Antibody Fv design against the bacterial ribosomal protein uL22

The site considered here, on the bacterial large ribosomal subunit protein uL22, mixes acidic side chains with aromatic and aliphatic ones along helix and loop. Its chemical problem is that covering the nonpolar groups also strips water from the polar groups beside them, a cost that a binder has to repay. All structures and outcomes described here were computed, and none was measured in an experiment.

Target sequence: MEVSATAKYVRMSPQRGRAIARELPGLEINQAMATLAFMPNRAAAEIAKVVKSAAANAEHNYALDRDALRIQSVVVNDGPALRRFRAKSRGRVGMYVKRSGHITVTVEDGMT

Starting Fv: VH: EVQLVESGGGLVQPGGSLRLSCAASGLTVSKHIMRWVRQAPGKGLEWVSLITRLGFTNYADSVKGRFIISRHNSKNILYLQMNSLRAEDTAVYFCARFRRSSDKDVWGQGTAVTVSA VL: DIQLTQSPSFLSASVGDRVTITCRASQGIEKYLAWYQQKPGRAPKLLIYAASKLRSGVPSRFSGSGSGTVFTLTISSLQPEDFATYYCQQLYLARLTFGQGTKLEIK

Here is the predicted structure of the unmutated complex.
Amino acid sequence: MEVSATAKYVRMSPQRGRAIARELPGLEINQAMATLAFMPNRAAAEIAKVVKSAAANAEHNYALDRDALRIQSVVVNDGPALRRFRAKSRGRVGMYVKRSGHITVTVEDGMT
Amino acid sequence: EVQLVESGGGLVQPGGSLRLSCAASGLTVSKHIMRWVRQAPGKGLEWVSLITRLGFTNYADSVKGRFIISRHNSKNILYLQMNSLRAEDTAVYFCARFRRSSDKDVWGQGTAVTVSA
Amino acid sequence: DIQLTQSPSFLSASVGDRVTITCRASQGIEKYLAWYQQKPGRAPKLLIYAASKLRSGVPSRFSGSGSGTVFTLTISSLQPEDFATYYCQQLYLARLTFGQGTKLEIK
């Protein structure tokens, strides 16, 4: 059985989020939360919130304790990007992009 | 060794109140979903209430609005406040921790509650 | 909520008999069913978890099977200490439910 939570339109780099997400499948929830807390970046903090939400959904709706849960998957998809323009030296204009992502965490009863 | 010990049962008149206690050792009540289950004399087992690790509560329809599950984390005690008691609440009350994928369930011995005029 | 219906509700049998108790769930619960034995004046004792896995220390004459909506508990050769009431319990939803019980008496 699998339980999910999703956060949409999260202000973060989806590419960085995917790099973090690759490290999480198979970890128990407490281990995943500890791993994410070790990482000092916005993407890890946002993924941690979604992991916590998925565990809470499992506890609320199903007979699942947090210590019996493990990460099945973490999927980070590209969200809308916001283009910004900033003046550069010598009269040039540079473009940069503010990115967002959608985080889906799926947990399962996989403690053995 | 994990142990749950209930207390606080007794005889009470309809409309009265009781508070049951469940003292835990070998497990931390705030780290698990804890539950109350009751059994009327000669009858089957009935789930009554739960409290989640984050403090969310849920109740069987038969007791909702009258019973309040709670816990004291530093004392490691689970409580069931039973108000507006009725004759049909007469039962042995167990506190328990259940696991769906292991054999690590824990039950207390139960405490008897009798609601009678 | 998920209703569990046990059959039979009452069973009379002799030492040495094979007995089978059935638990039917009102919706799919995968493998998340437990079987308990209860003797008068005592808390229930877990026998089987995850539909078919035997609790440590439970005699091998006990076995469980099933998934989805229909589950069975089998005692292969009944012993004097097996006369008790048996309950199934679903652990799929957080609002746990129990079967109504099966009382197993000596013939």
């Amino acid at each position: 059985m699998e339980v999910s939570a999703t956060a949409k339109y999260v202000r973060m780099s989806p590419q960085r989020g995917r790099a973090i997400a690759r490290e999480l499948p198979g970890l128990e929830i407490n281990q995943a939360m500890a791993t994410l807390a070790f990482m000092p970046n916005r993407a890890a903090a946002e993924i941690a919130k979604v992991v916590k939400s998925a565990a809470a959904n499992a506890e609320h709706n199903y007979a699942l304790d947090r210590d019996a849960l493990r990460i099945q998957s973490v999927v980070v998809n590209d969200g809308p990007a916001l283009r910004r323009f900033r003046a550069k030296s010598r009269g040039r204009v540079g473009m940069y992009v503010k990115r967002s992502g959608h985080i889906t965490v799926t947990v399962e009863d996989g403690m053995t | 060794e994990v142990q749950l010990v209930e207390s606080g049962g007794g005889l009470v008149q309809p409309g009265g109140s009781l508070r049951l206690s469940c003292a835990a050792s070998g497990l931390t009540v705030s780290k698990h979903i804890m539950r109350w289950v009751r059994q009327a004399p000669g009858k089957g087992l009935e789930w009554v209430s739960l409290i989640t690790r984050l403090g969310f509560t849920n109740y069987a329809d038969s007791v909702k609005g009258r019973f309040i599950i709670s816990r004291h984390n530093s004392k490691n005690i689970l409580y069931l406040q039973m108000n507006s008691l009725r004759a049909e609440d007469t039962a042995v009350y167990f506190c328990a921790r259940f696991r769906r994928s292991s054999d690590k369930d824990v039950w207390g011995q139960g405490t008897a509650v009798t609601v009678s005029a | 909520d998920i209703q569990l219906t046990q059959s039979p509700s009452f069973l009379s049998a002799s030492v040495g008999d094979r007995v089978t108790i059935t638990c039917r769930a009102s919706q799919g619960i995968e493998k998340y069913l437990a079987w308990y034995q209860q003797k008068p004046g005592r808390a229930p004792k877990l026998l089987i978890y995850a539909a078919s896995k035997l609790r440590s220390g439970v005699p091998s004459r006990f076995s469980g099977s099933g998934s989805g909506t229909v589950f069975t508990l089998t005692i292969s050769s009944l012993q004097p200490e097996d006369f008790a009431t048996y309950y199934c319990q679903q652990l799929y939803l957080a609002r746990l439910t129990f079967g109504q019980g099966t009382k197993l008496e000596i013939k």

Numbering runs sequentially along each chain and follows no antibody scheme. Binder residues are marked heavy or light, and unmarked residues belong to the target. The baseline is the best design at the time of each trial.

In the starting design, heavy I33 lay against E59, and heavy R53 formed a salt bridge with E59 while sitting near the like-charged R66. Heavy R99 paired with D65 and D67, and heavy R100 with D109. Light Y92, L93 and A94 in CDR-L3 gathered around Y62, making backbone hydrogen bonds to N61 and A63.

Trial 1. Heavy R35K, light A94V and light L96D together ranked far lower than the starting design, which remained the baseline. Light A94 had fitted against N61 and Y62, while heavy R35 and light L96 only grazed A63. The variant could not be placed reliably on the target. A branched valine or a new carboxylate may have been hard to accommodate, but no single cause could be identified.

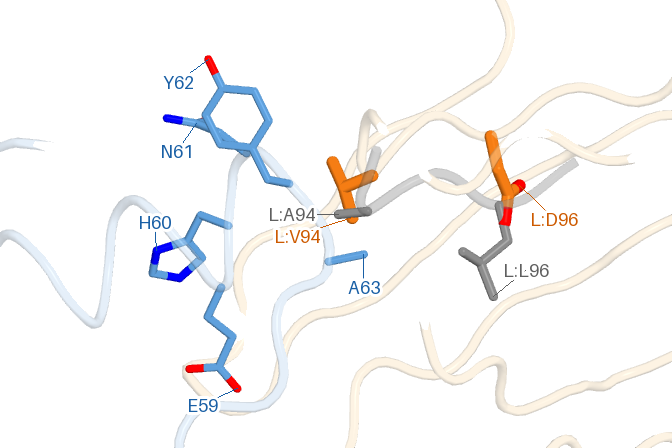
Light A94V and L96D near target E59 through A63, with old side chains gray, new ones orange and target residues blue. These views use one predicted model apiece and draw its polar contacts as dashes; some don't hold up in repeat predictions, and the text doesn't count them.

Trial 2. Heavy L54T in CDR-H2 ranked higher and became the baseline. The leucine had merely brushed A56, whereas threonine rested against E59 and hydrogen-bonded to it. The pose shifted: heavy T52 also hydrogen-bonded to E59, heavy I33 moved from E59 to A63, and heavy R53 left E59 to pair with D65 and D67. Two small hydroxyl donors plausibly suited the glutamate, although the rearrangement may also have contributed.

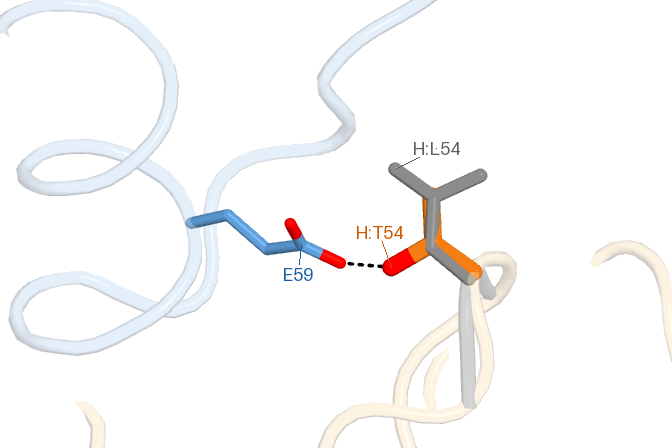
Heavy L54T beside target E59, with the old binder laid onto the new pose.

Trial 3. With heavy I33M in CDR-H1, the modelled interaction became weaker. Methionine covered A63 as isoleucine had, but heavy R53 lost its packing against D65, and light A94 its packing against Y62. The longer, more flexible side chain may have unsettled its neighbours, and it was not kept.

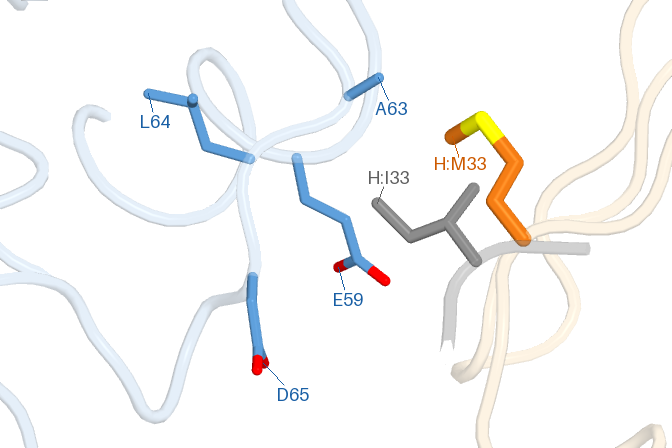
Heavy I33M near target E59, A63, L64 and D65.

Trial 4. Heavy F56Y in CDR-H2 left the ranking essentially unchanged and was not adopted. Either ring lay against H60, and the added hydroxyl found no hydrogen-bond partner on the target, suggesting that the ring supplied the contact.

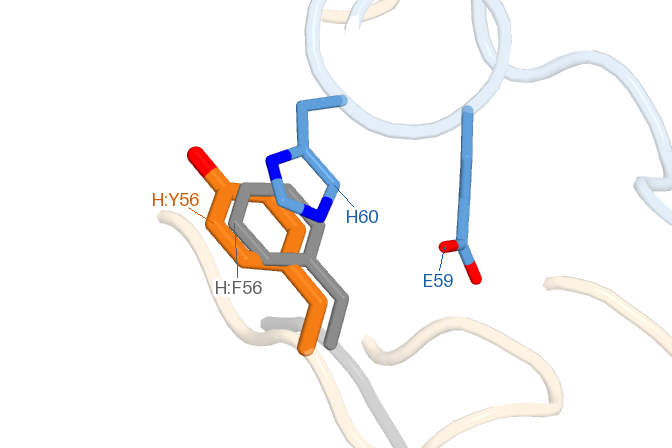
Heavy F56Y beside target E59 and H60.

Trial 5. Heavy T52F, heavy S101K and light L93A were strongly disfavored by the calculation and were discarded. Heavy F52 touched E59 and H60 but could not replace the threonine's hydrogen bond. Heavy T54 also lost hold of E59, and heavy R53 no longer packed against D65. Light A93 kept little of the leucine's contact with Y62, and heavy K101 scarcely reached D109. Losing both hydrogen bonds to E59 was a likely cost, though the mutations were not separated.

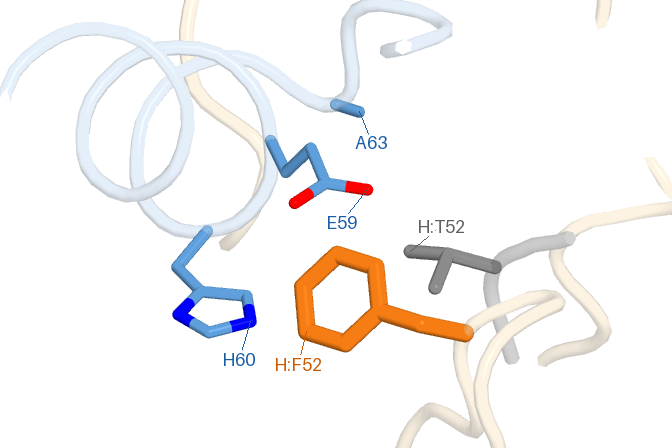
Heavy T52F near target E59, H60 and A63.

Trial 6. Heavy T54I with light Y92F and L93Y was much less likely to bind, by the model, and the baseline stood. No dependable pose emerged. Isoleucine removed a hydroxyl that had bonded to E59, while the light mutations altered residues that had covered M1 and Y62, so either region could have been responsible.

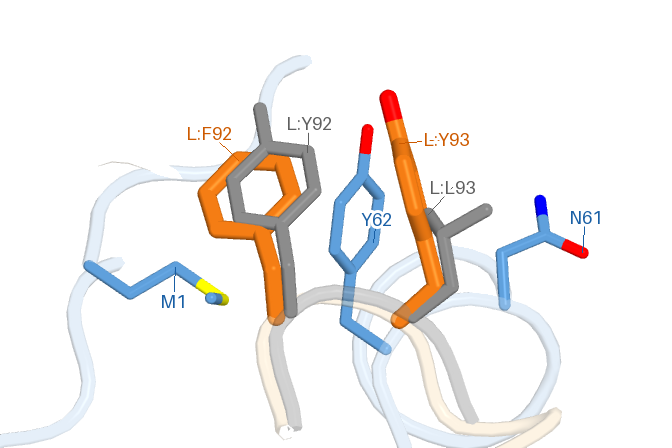
Light Y92F and L93Y near target M1, N61 and Y62, with the variant laid onto the earlier pose.

Trial 7. The predicted effect of heavy R35E, heavy T54W and light L93R was strongly negative, and none was carried forward. The model again found no convincing placement. A bulky indole replaced the threonine at E59, a charge was reversed near A63, and arginine replaced the leucine on Y62. The first two seemed awkward for an acidic surface, but their individual effects were unknown.

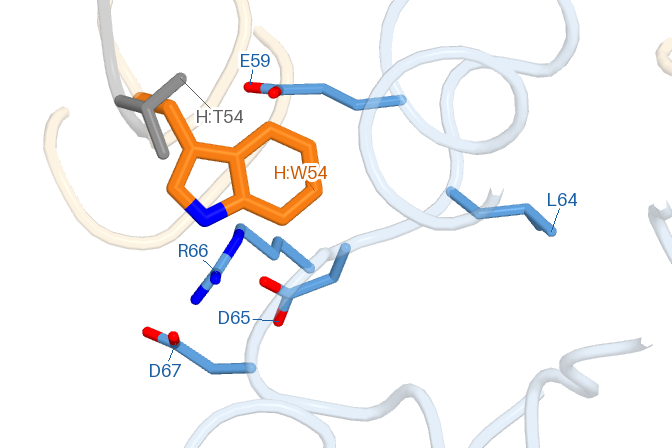
Heavy T54W near target E59 and L64 through D67, with the variant laid onto the earlier pose.

Trial 8. Heavy F56Y combined with light Y32W ranked lower and was set aside. Heavy Y56 preserved the contact with H60, but tryptophan in CDR-L1 lost the tyrosine's contact with M1, and heavy R53 stopped packing against D65. Since heavy F56Y alone had been neutral, the tryptophan was the probable cause.

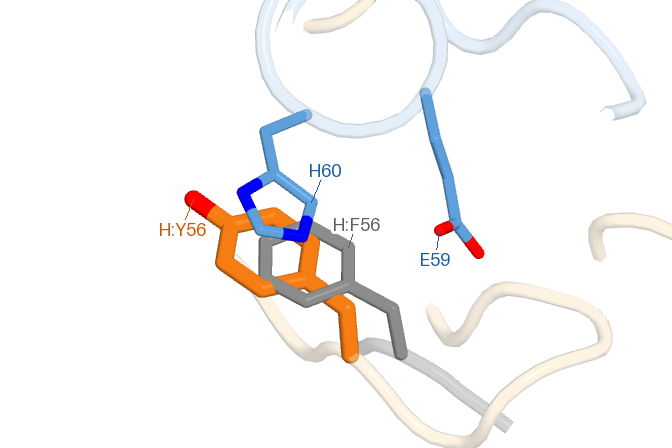
Heavy F56Y next to target E59 and H60.

Trial 9. Heavy I33V, T54I and S101T weakened the modelled interaction, leaving the baseline in place. Heavy V33 still met A63, and heavy T101 only skimmed T112. Heavy I54, branched like threonine but unable to donate a side-chain hydrogen bond, hardly touched E59, and heavy T52 lost E59 too. As in trial 5, the two threonine contacts disappeared together, suggesting that they supported each other.

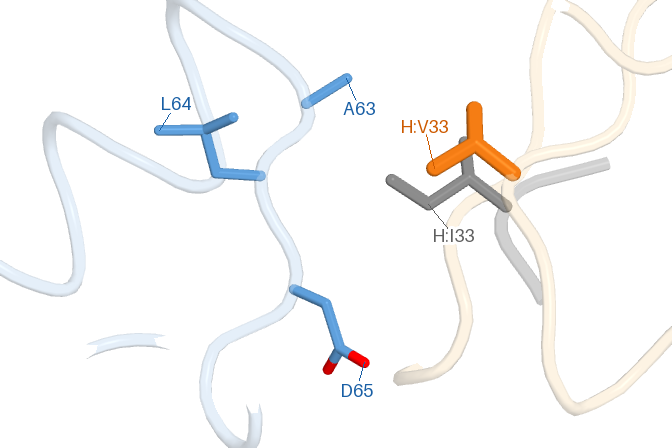
Heavy I33V near target A63, L64 and D65.

Trial 10. Heavy R100N, light Y92P and light L93M ranked far lower and were dropped, with no trustworthy pose to inspect. In the baseline, heavy R100 in CDR-H3 lay against M1 and hydrogen-bonded to the Y62 backbone, while light Y92 and L93 enclosed Y62. Asparagine may have been too short, and proline both removed a ring contact and constrained the loop, but neither explanation was tested alone.

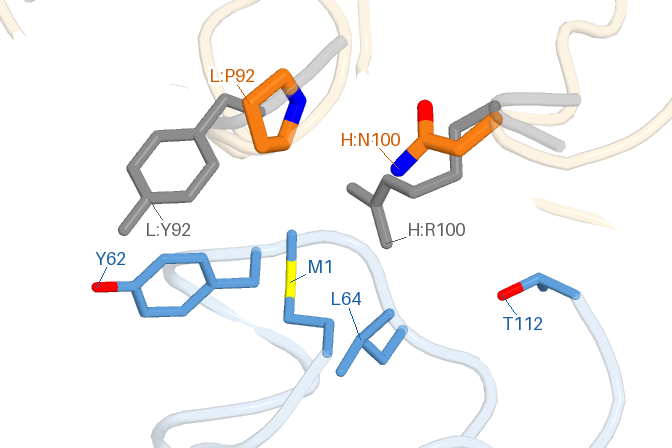
Heavy R100N and light Y92P near target M1, Y62, L64 and T112, with the variant laid onto the earlier pose.

Trial 11. Heavy R53D was disfavored by the calculation and was not retained. Arginine had formed salt bridges with D65 and D67, whereas aspartate placed a negative charge near both of them and E59. This single mutation gave good grounds to infer that the acidic cluster preferred a cation at this position.

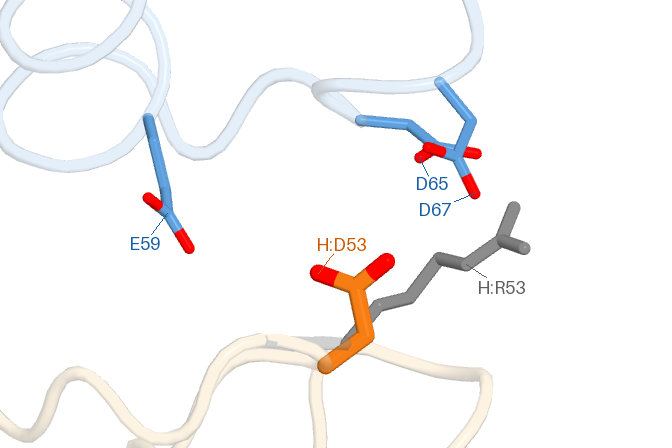
Heavy R53D among target E59, D65 and D67.

Trial 12. With heavy R53K and F56Y, the modelled interaction grew stronger, and both mutations entered the baseline. Lysine maintained the two salt bridges and the packing against D65, though it no longer packed against D67. Heavy Y56 stayed on H60. The earlier neutral result for heavy F56Y pointed to the lysine or the combination, but the contacts did not explain the gain.

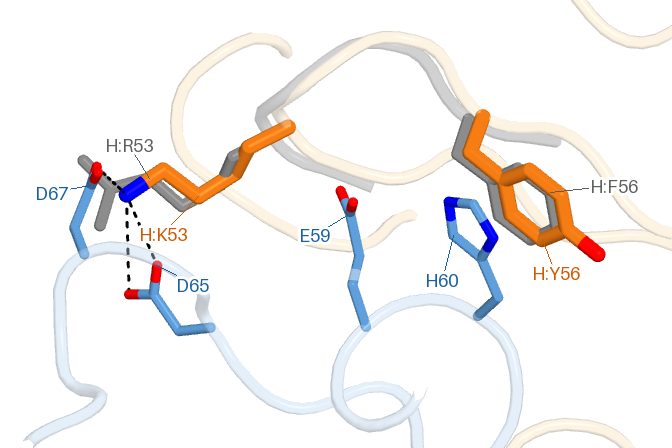
Heavy R53K and F56Y near target E59, H60, D65 and D67.

Trial 13. Light Y32F, Y92I and A94Q made the design much less likely to bind, by the model, and were rejected. Light Q94 extended the alanine's contacts, hydrogen-bonding to the backbones of E59 and Y62. However, light F32 lost M1, and light I92 lost Y62 while keeping M1 and bonding to the A63 backbone. Heavy R100 moved from M1 and Y62 to A63 and L64, and heavy I33 left A63. The new bonds apparently did not compensate for the disrupted packing.

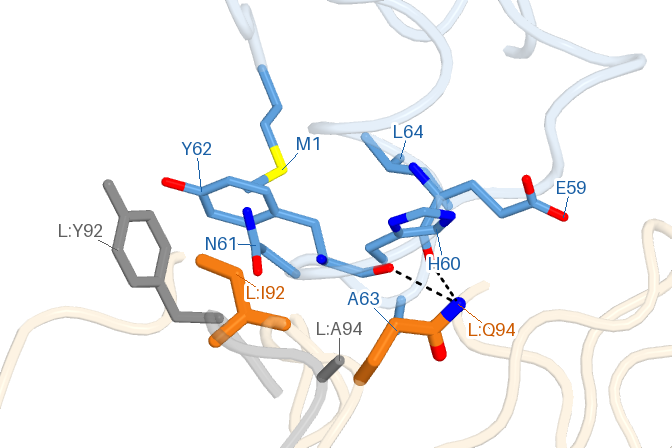
Light A94Q and Y92I near target M1 and E59 through L64.

Trial 14. Heavy R100K, heavy S101R and light L93R had a positive predicted effect and formed the next baseline. Heavy K100 kept the M1 contact and the hydrogen bond to the Y62 backbone, and added packing against L64. Heavy R101 formed a salt bridge with D109, where serine had made no stable contact. Light R93 lay on Y62 as leucine had, showing that it could be accommodated despite trial 7. The salt bridge was a plausible contributor, but the credit could not be divided.

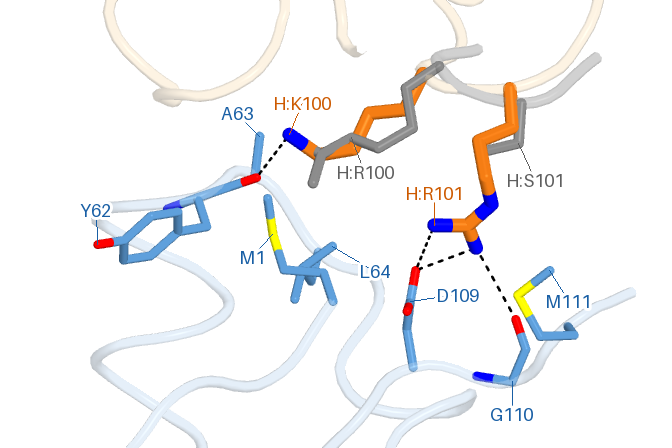
Heavy R100K and S101R near target M1, Y62 through L64, and D109 through M111.

Trial 15. Heavy H32N and R99D had no appreciable predicted effect, so the baseline was kept. Neither position held a persistent target contact before or after, heavy R99 having already lost its original salt bridges. That probably explained why a charge reversal was tolerated here. Elsewhere, heavy L50 replaced heavy I33 against A63, and heavy Y56 gained contacts with A56 and E59.

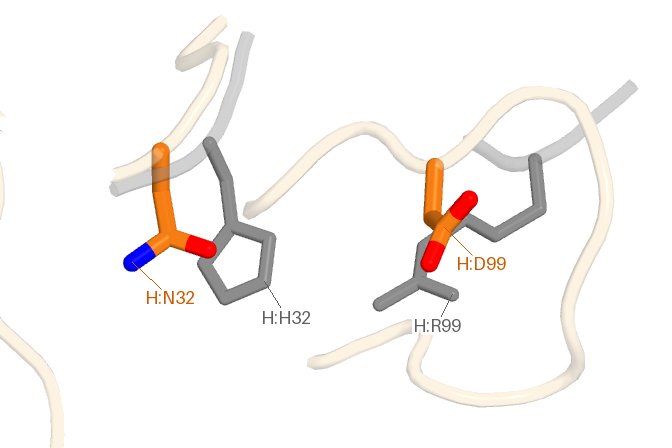
Heavy R99D and H32N, with no target residue close enough to be drawn.

The best design overall was that of trial 14, which ranked far higher than the start and had a confidently predicted interface. It carried heavy R53K, L54T, F56Y, R100K and S101R, together with light L93R.

Final Fv: VH: EVQLVESGGGLVQPGGSLRLSCAASGLTVSKHIMRWVRQAPGKGLEWVSLITKTGYTNYADSVKGRFIISRHNSKNILYLQMNSLRAEDTAVYFCARFRKRSDKDVWGQGTAVTVSA VL: DIQLTQSPSFLSASVGDRVTITCRASQGIEKYLAWYQQKPGRAPKLLIYAASKLRSGVPSRFSGSGSGTVFTLTISSLQPEDFATYYCQQLYRARLTFGQGTKLEIK

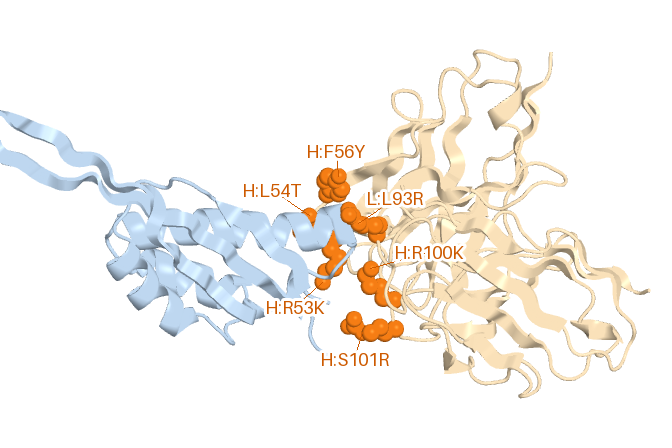
The final complex, with the target pale blue, the binder pale orange and side chains that differ from the start as orange spheres.

The predictions favored small hydroxyl donors at heavy 52 and 54 for E59, and cations at heavy 53 for D65 and D67 and at heavy 101 for D109. The nonpolar surface was served by isoleucine at heavy 33 on A63, either phenylalanine or tyrosine at heavy 56 on H60, and lysine at heavy 100 on M1 and L64. Light Y32 and Y92 covered M1, while light Y92, R93 and the small A94 surrounded Y62. The clearest changes to avoid were an acid at heavy 53 and methionine at heavy 33. On evidence from combined mutations only, the predictions also disfavored nonpolar replacements for the two threonines, loss of either light tyrosine, and larger side chains at light 94.